Substitutions in a minibinder against dihydrofolate reductase

The starting design is a 66-residue minibinder that rests mainly its third and fourth helices against dihydrofolate reductase from sulfur-oxidizing symbionts. Every structure and binding outcome here is computed, not measured.

Target: MVPHISIIAAMTRNRIIGRNNELPWHLPADLKHFKALTMGKPIIMGRKTWESLPGLLPGRQHIVVTRNPDYVAEDATIALSLDEAIAAAGDVPEVMIIGGANVYQQAIEIADTLYITKIDTEVDGDASFPPLDKTVWKQSQHEPHTADEKNPYDYSFITYRRI

Starting design: RDYDNVELVLRFVKSRSFKEWFEEVNGAKYYSRFIKQFKKNPRFHWDILLIFYEDDEEFLKILKEQ

Backbone model:
């Protein structure tokens, strides 16, 4: 059985997802959302995203996509392509693609669902999410939130499904 | 634990109790990597700890002791 392929990403109004391999915002509500959606599922990521993590995230299989056949990540699975990474996830209901920009650009061509956090700000950054083609992606859920004491931006959790 | 005092959260993650717990859960090789990443963005990584380990009884115990 082919797993459902989902992308999860947080981005600004101008589609920035990162700056110098870091998130240019503080939004703990998004981290809770990410945890809830990815727990118990394989997470697929590029090398730079893997290297930005503090280590393994609990309860999730880590699969790292890199073109370097000599790359080693002892506790993660190495895949040489996105297709290989999806195959390495095995017979599971869903795989979650968590970034970065290069992996998102490849994955958007094959994903079934996008879980997007839209953060109501604009920042300078060096990593962007691909533009969404609205002839391909239909919004199926929209959950708006206003800023609060811990989350200093308005933000929305938006689900897109491939038409 | 209040993030507004970066020195306090840094002292906590460098404490012997935290280090031993972190190494037990994640492996000894990841502690230095964690500290490196934590120093680059303390607020983000503090949020990661609180959210991703919110159900870890030993982590919560160490947090209370500090």
């Amino acid at each position: 059985m082919v797993p459902h392929i989902s992308i999860i990403a947080a981005m600004t109004r101008n589609r920035i997802i990162g700056r110098n391999n870091e998130l240019p915002w503080h939004l703990p509500a998004d981290l809770k959302h990410f945890k809830a959606l990815t727990m118990g599922k394989p997470i697929i990521m590029g090398r730079k995203t893997w290297e930005s993590l503090p280590g393994l995230l609990p309860g999730r299989q880590h699969i790292v996509v890199t073109r370097n056949p000599d790359y080693v990540a002892e506790d993660a699975t190495i895949a040489l392509s996105l297709d290989e990474a999806i195959a390495a996830a095995g017979d599971v209901p869903e795989v979650m693609i968590i970034g970065g920009a290069n992996v998102y650009q490849q994955a958007i061509e094959i994903a079934d669902t996008l879980y997007i956090t839209k953060i109501d700000t604009e920042v300078d950054g060096d990593a962007s999410f691909p533009p969404l083609d609205k002839t391909v992606w239909k919004q199926s859920q929209h959950e708006p939130h206003t800023a609060d004491e811990k989350n200093p931006y308005d933000y929305s959790f938006i689900t897109y499904r491939r038409i | 634990r209040d993030y507004d005092n970066v020195e306090l959260v840094l002292r906590f993650v460098k404490s012997r109790s935290f280090k031993e717990w972190f190494e037990e859960v994640n492996g000894a090789k990841y502690y230095s990597r964690f500290i490196k990443q934590f120093k680059k963005n303390p607020r983000f990584h503090w949020d990661i700890l609180l959210i991703f380990y919110e159900d870890d009884e030993e982590f919560l115990k160490i947090l209370k002791e500090q």

Binder helix 3 lies along the target's Trp50 to Gly55 stretch, while helix 4 covers a largely hydrophobic surface around target Leu31. Residues belong to the binder unless marked as the target's. Each round alters the working design, the best so far, and its substitutions are kept only if it ranks higher.

Q: Lys40 grazes target Glu22, and Arg43 hydrogen-bonds to target His26. What does K40I+R43K do?

A: Predicted binding is essentially unchanged, so neither substitution is kept. Ile40 packs against target Glu22, and Lys43 still touches target His26 without the hydrogen bond, which suggests that bond is dispensable.

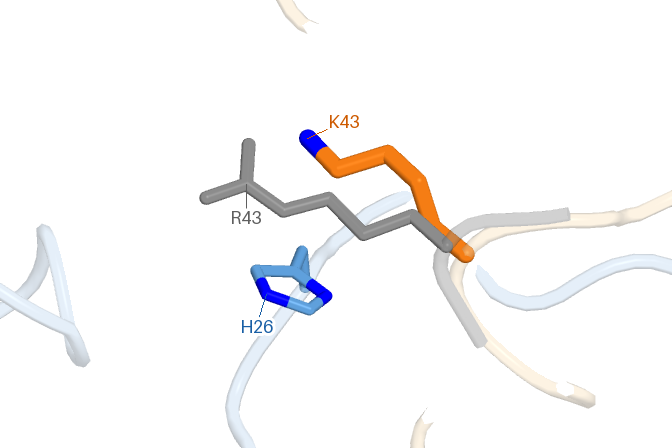
R43K beside target His26, with the old side chain gray, the new one orange and the target blue. These views use one predicted model apiece and draw its polar contacts as dashes; the text goes by what most predictions agree on, which may be fewer bonds.

Q: What if the same two residues become acidic, in K40E+R43D?

A: Predicted affinity is lower. Asp43 stays against target His26, but Glu40 puts a negative charge near target Glu22, and Arg33 loses target Trp50. Charge repulsion may contribute.

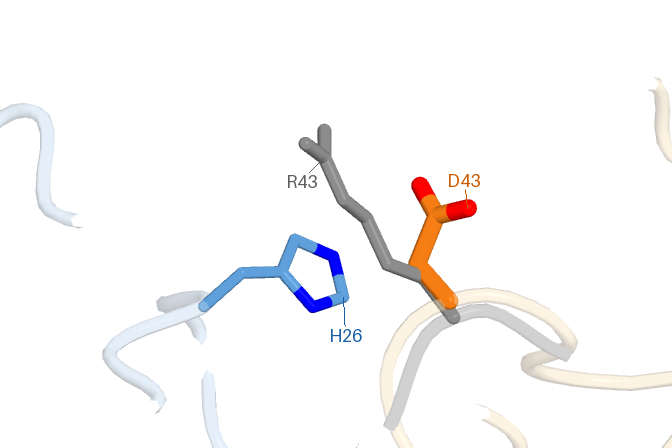
R43D beside target His26.

Q: Phe52 nestles among target Phe34, Lys35, Leu57 and Arg60, and Glu54 forms a salt bridge with that lysine. How does F52G+E54I fare?

A: It ranks far lower, and the binder cannot be placed reliably. Removing an aromatic ring and a charge pair together probably leaves the end of helix 4 unanchored.

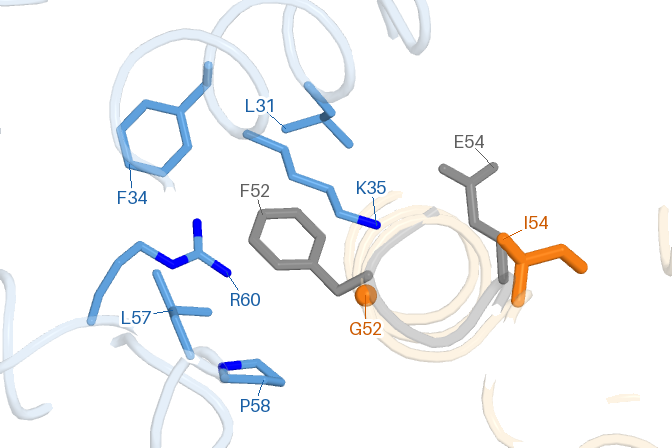
F52G+E54I with target Leu31, Phe34, Lys35, Leu57, Pro58 and Arg60.

Q: The binder's Phe34 rests on target Pro54, and Lys40 skims target Glu22. What follows from F34W+K40T?

A: Predicted binding is reduced. Trp34 keeps the proline contact and Thr40 hydrogen-bonds to the glutamate, but Lys29 and Tyr30 lose their polar links to target Asp75. The bulkier ring may shift helix 3.

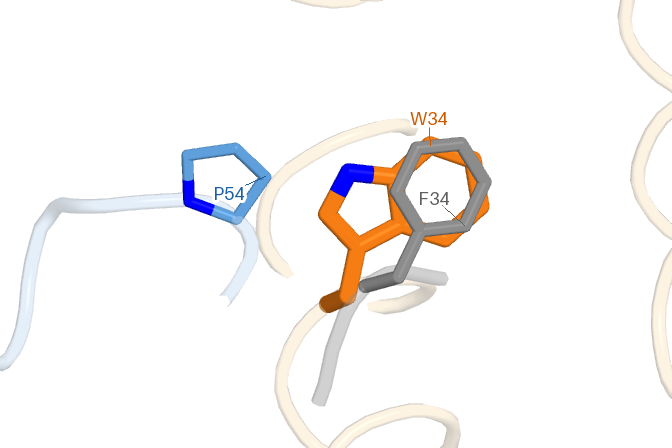
F34W beside target Pro54.

Q: Arg43 bonds to target His26, and Phe52 fills the site around target Phe34 and Leu57. What about R43I+F52L?

A: By the model, this design is far less likely to bind. No dependable placement emerges. Since Lys43 managed without the hydrogen bond, the lost ring is the likelier cause, though isoleucine may also matter.

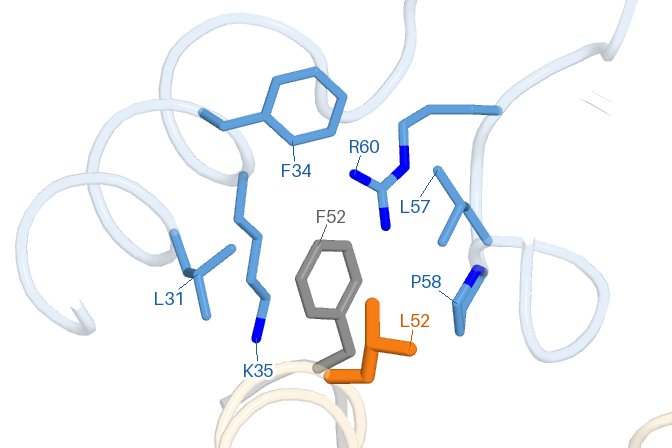
F52L with target Leu31, Phe34, Lys35, Leu57, Pro58 and Arg60.

Q: Gln37 bonds to the backbone of target Glu51 and touches target Ser52. What happens when it changes alongside Phe52, in Q37M+F52L?

A: Predicted affinity is much lower. Met37 spreads over target Ser52, Leu53 and Pro54, while Leu52 reaches target Leu57 and Pro58 but gives up target Phe34, Lys35 and Arg60. Leucine seems too small to span this site.

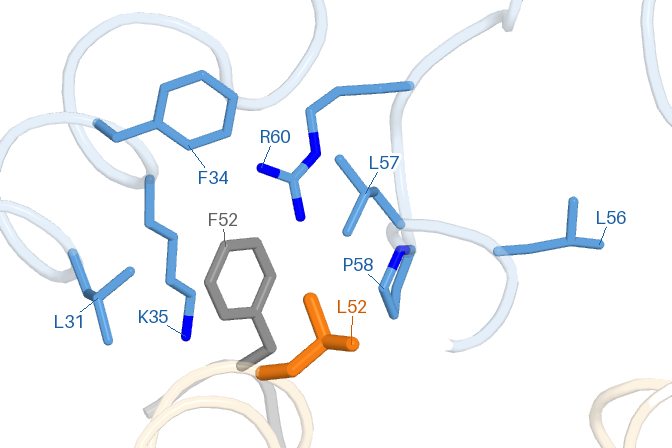
F52L amid target residues including Phe34, Lys35, Leu57, Pro58 and Arg60.

Q: Ile51 contacts target Pro28, Leu31 and Lys32, and Tyr53 lies on target Pro58. How does I51L+Y53F compare?

A: It ranks far lower. Leu51 trades target Pro28 for packing against target Lys35, and Phe53 keeps its proline contact. Isoleucine's branching or tyrosine's hydroxyl may matter, but these modest shifts do not explain so large a drop.

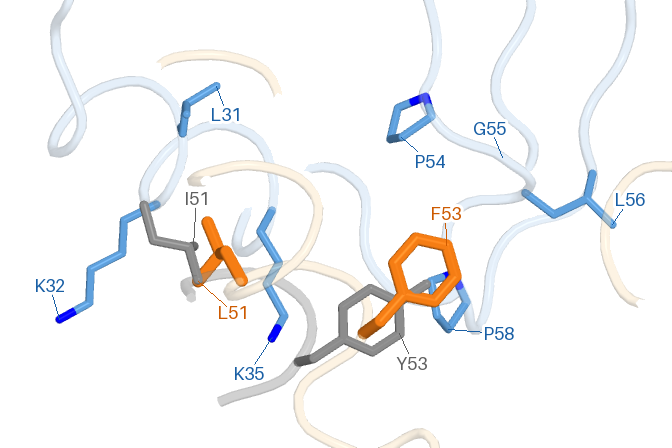
I51L+Y53F amid target residues including Leu31, Lys32, Lys35 and Pro58.

Q: Arg33 hydrogen-bonds to the target backbone at Trp50 and Leu53, and Phe52 reaches from target Phe34 to Arg60. What does R33E+F52W do?

A: It is expected to reduce affinity sharply. Glu33 only brushes target Glu51, and Trp52 bonds to the backbone of target Leu31 but loses target Arg60. Glutamate cannot donate arginine's hydrogen bonds, and the larger ring may fit poorly.

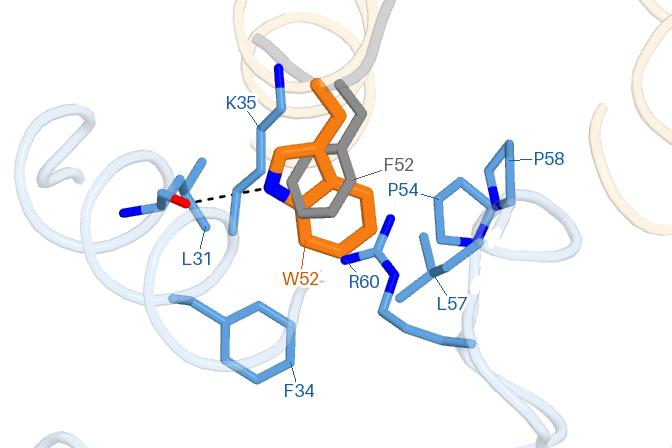
F52W amid target residues including Leu31, Phe34, Lys35, Leu57 and Arg60.

Q: With Arg33 holding the target backbone and binder Phe34 on target Pro54, what comes of R33M+F34L?

A: Predicted binding is reduced. Met33 and Leu34 make only glancing contact around target Pro54, so lost hydrogen bonds and looser packing could both contribute.

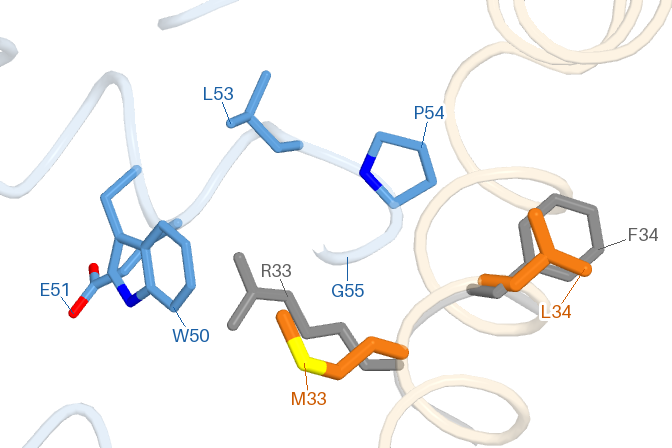
R33M+F34L with target Trp50, Glu51, Leu53, Pro54 and Gly55.

Q: Phe22 just reaches target Pro54, and Gln37 bonds to the backbone of target Glu51. How does F22Y+Q37L fare?

A: Predicted affinity is higher, and this becomes the working design. Tyr22 hydrogen-bonds to the backbone of target Pro54, Leu37 covers target Ser52 through Pro54, and Lys40 gains a salt bridge with target Glu22. The added hydroxyl, the nonpolar packing or both may be responsible.

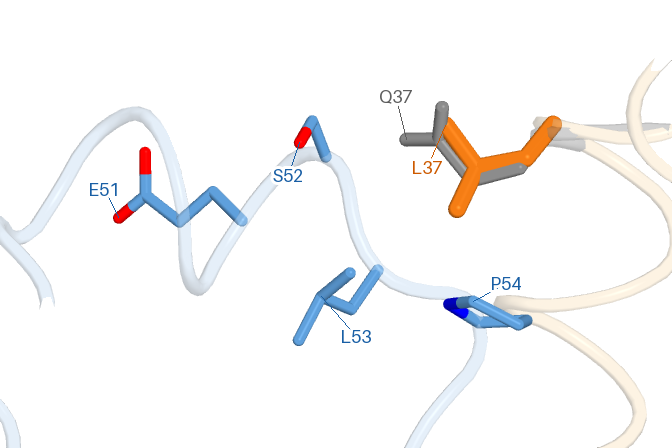
Q37L with target Glu51, Ser52, Leu53 and Pro54.

Q: Tyr22 now bonds to target Pro54, and Lys29 pairs with target Glu74 and Asp75. What is the effect of Y22L+K29A?

A: The variant ranks lower than the working design. Neither Leu22 nor Ala29 keeps a lasting contact, so the missing hydrogen bond and salt bridges probably account for the loss.

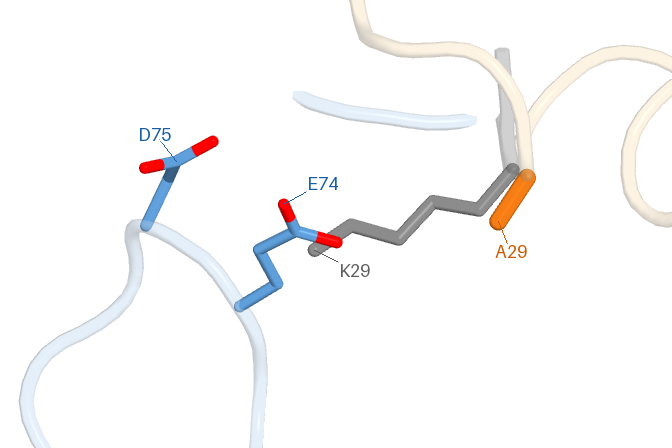
K29A beside target Glu74 and Asp75.

Q: Tyr22 and Tyr53 meet target Pro54 and Pro58, respectively. What about Y22I+Y53I?

A: Predicted binding is greatly reduced, and the bound arrangement is uncertain. Isoleucine offers neither a hydroxyl nor a flat face to lay against proline, which may matter at either position.

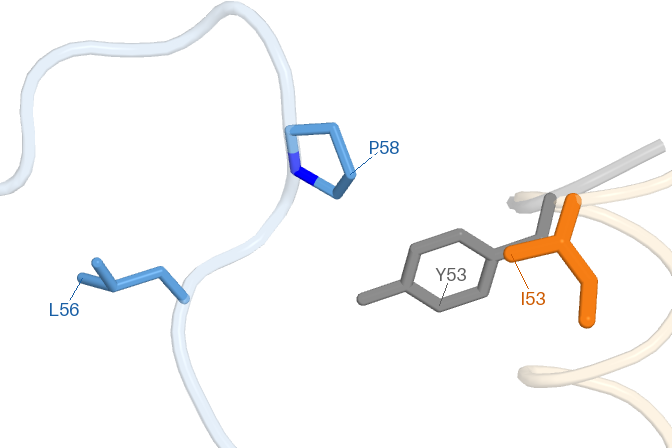
Y53I beside target Leu56 and Pro58.

Q: Tyr30 touches target Trp50 and Gly55 and bonds to target Asp75, while Phe52 occupies its site by target Arg60. What does Y30H+F52Y do?

A: Predicted affinity is far lower. His30 retains only target Trp50, and Tyr52 exchanges target Arg60 for target Pro58. Histidine may be too short to reach the aspartate, and the hydroxyl may displace the ring at 52.

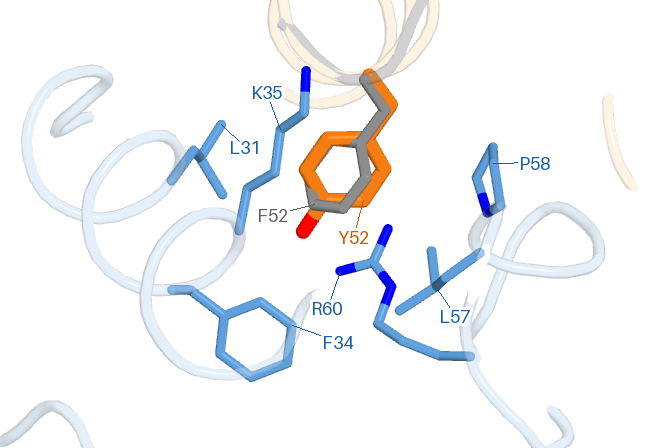
F52Y with target Leu31, Phe34, Lys35, Leu57, Pro58 and Arg60.

Q: Phe44 sits against target Leu23 and Leu31, and Glu54 pairs with target Lys35. How does F44Y+E54Q compare?

A: It is less likely to bind, by the model. Tyr44 keeps both leucine contacts, whereas neutral Gln54 hardly meets the lysine. The broken salt bridge is the more plausible cause.

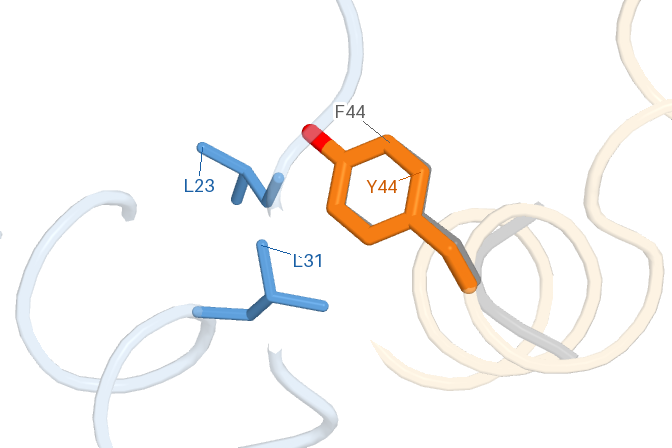
F44Y beside target Leu23 and Leu31.

Q: Binder Phe34 covers target Pro54, and Phe44 meets those same target leucines. What follows from F34M+F44H?

A: It ranks about level, and the working design stays. Met34 and His44 preserve the contacts, while Ile48 moves from target Leu31 to target Pro54. Flexible methionine may fit where leucine falls short and tryptophan crowds.

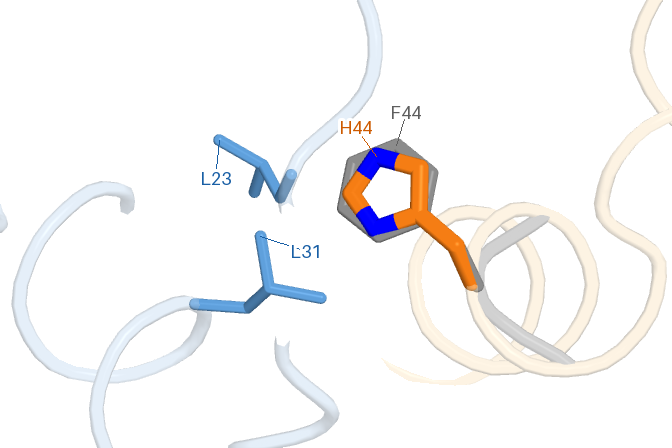
F44H beside target Leu23 and Leu31.

Q: Asn26 lightly touches target Leu56, and His45 leans on target Pro54. What does N26Q+H45Y do?

A: Predicted binding is improved, and both substitutions are kept. Gln26 packs against target Gly55 and Leu56 and bonds to the latter's backbone. Tyr45 keeps the proline contact and bonds to the backbone of target Ser52. Longer reach plausibly helps at either position, even though Lys40 loses its salt bridge and helix 3 sheds some packing.

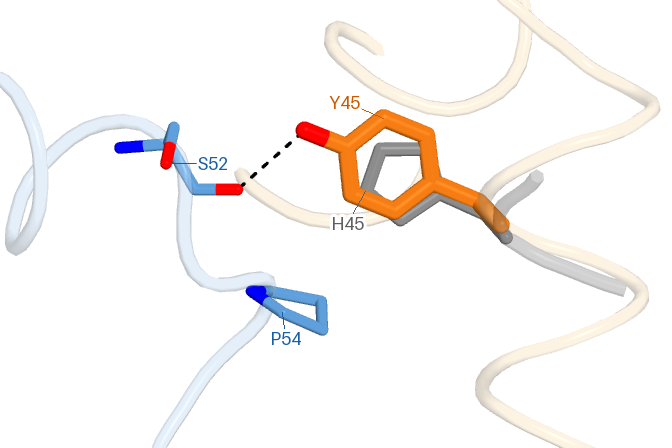
H45Y beside target Ser52 and Pro54.

The best design overall carries F22Y+N26Q+Q37L+H45Y. It ranks far higher than the start, and its interface is predicted with confidence.

Final design: RDYDNVELVLRFVKSRSFKEWYEEVQGAKYYSRFIKLFKKNPRFYWDILLIFYEDDEEFLKILKEQ

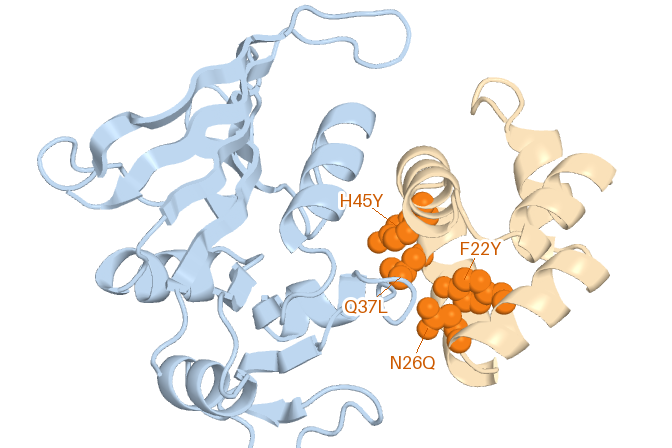
The final complex, with the target pale blue, the binder pale orange and side chains that differ from the start as orange spheres.

Because substitutions come in pairs, preferences at single positions are inferences. Along the target's Trp50 to Leu56 stretch, the predictions favor side chains that reach and hydrogen-bond to the backbone: Tyr22, Gln26, Arg33 and Tyr45. They also favor nonpolar cover over target Pro54, from Leu37 and phenylalanine or methionine at 34. On helix 4 they favor Ile51, Phe52 and Tyr53, where even conservative replacements accompany large losses, while position 44 appears to accept another ring.

At the edges, the predictions favor Lys29 and Tyr30 facing the target's acidic Glu74 and Asp75, and Glu54 facing target Lys35. They disfavor removing those polar links, placing an acid beside target Glu22, and above all replacing Phe52, whether with something smaller, larger or more polar.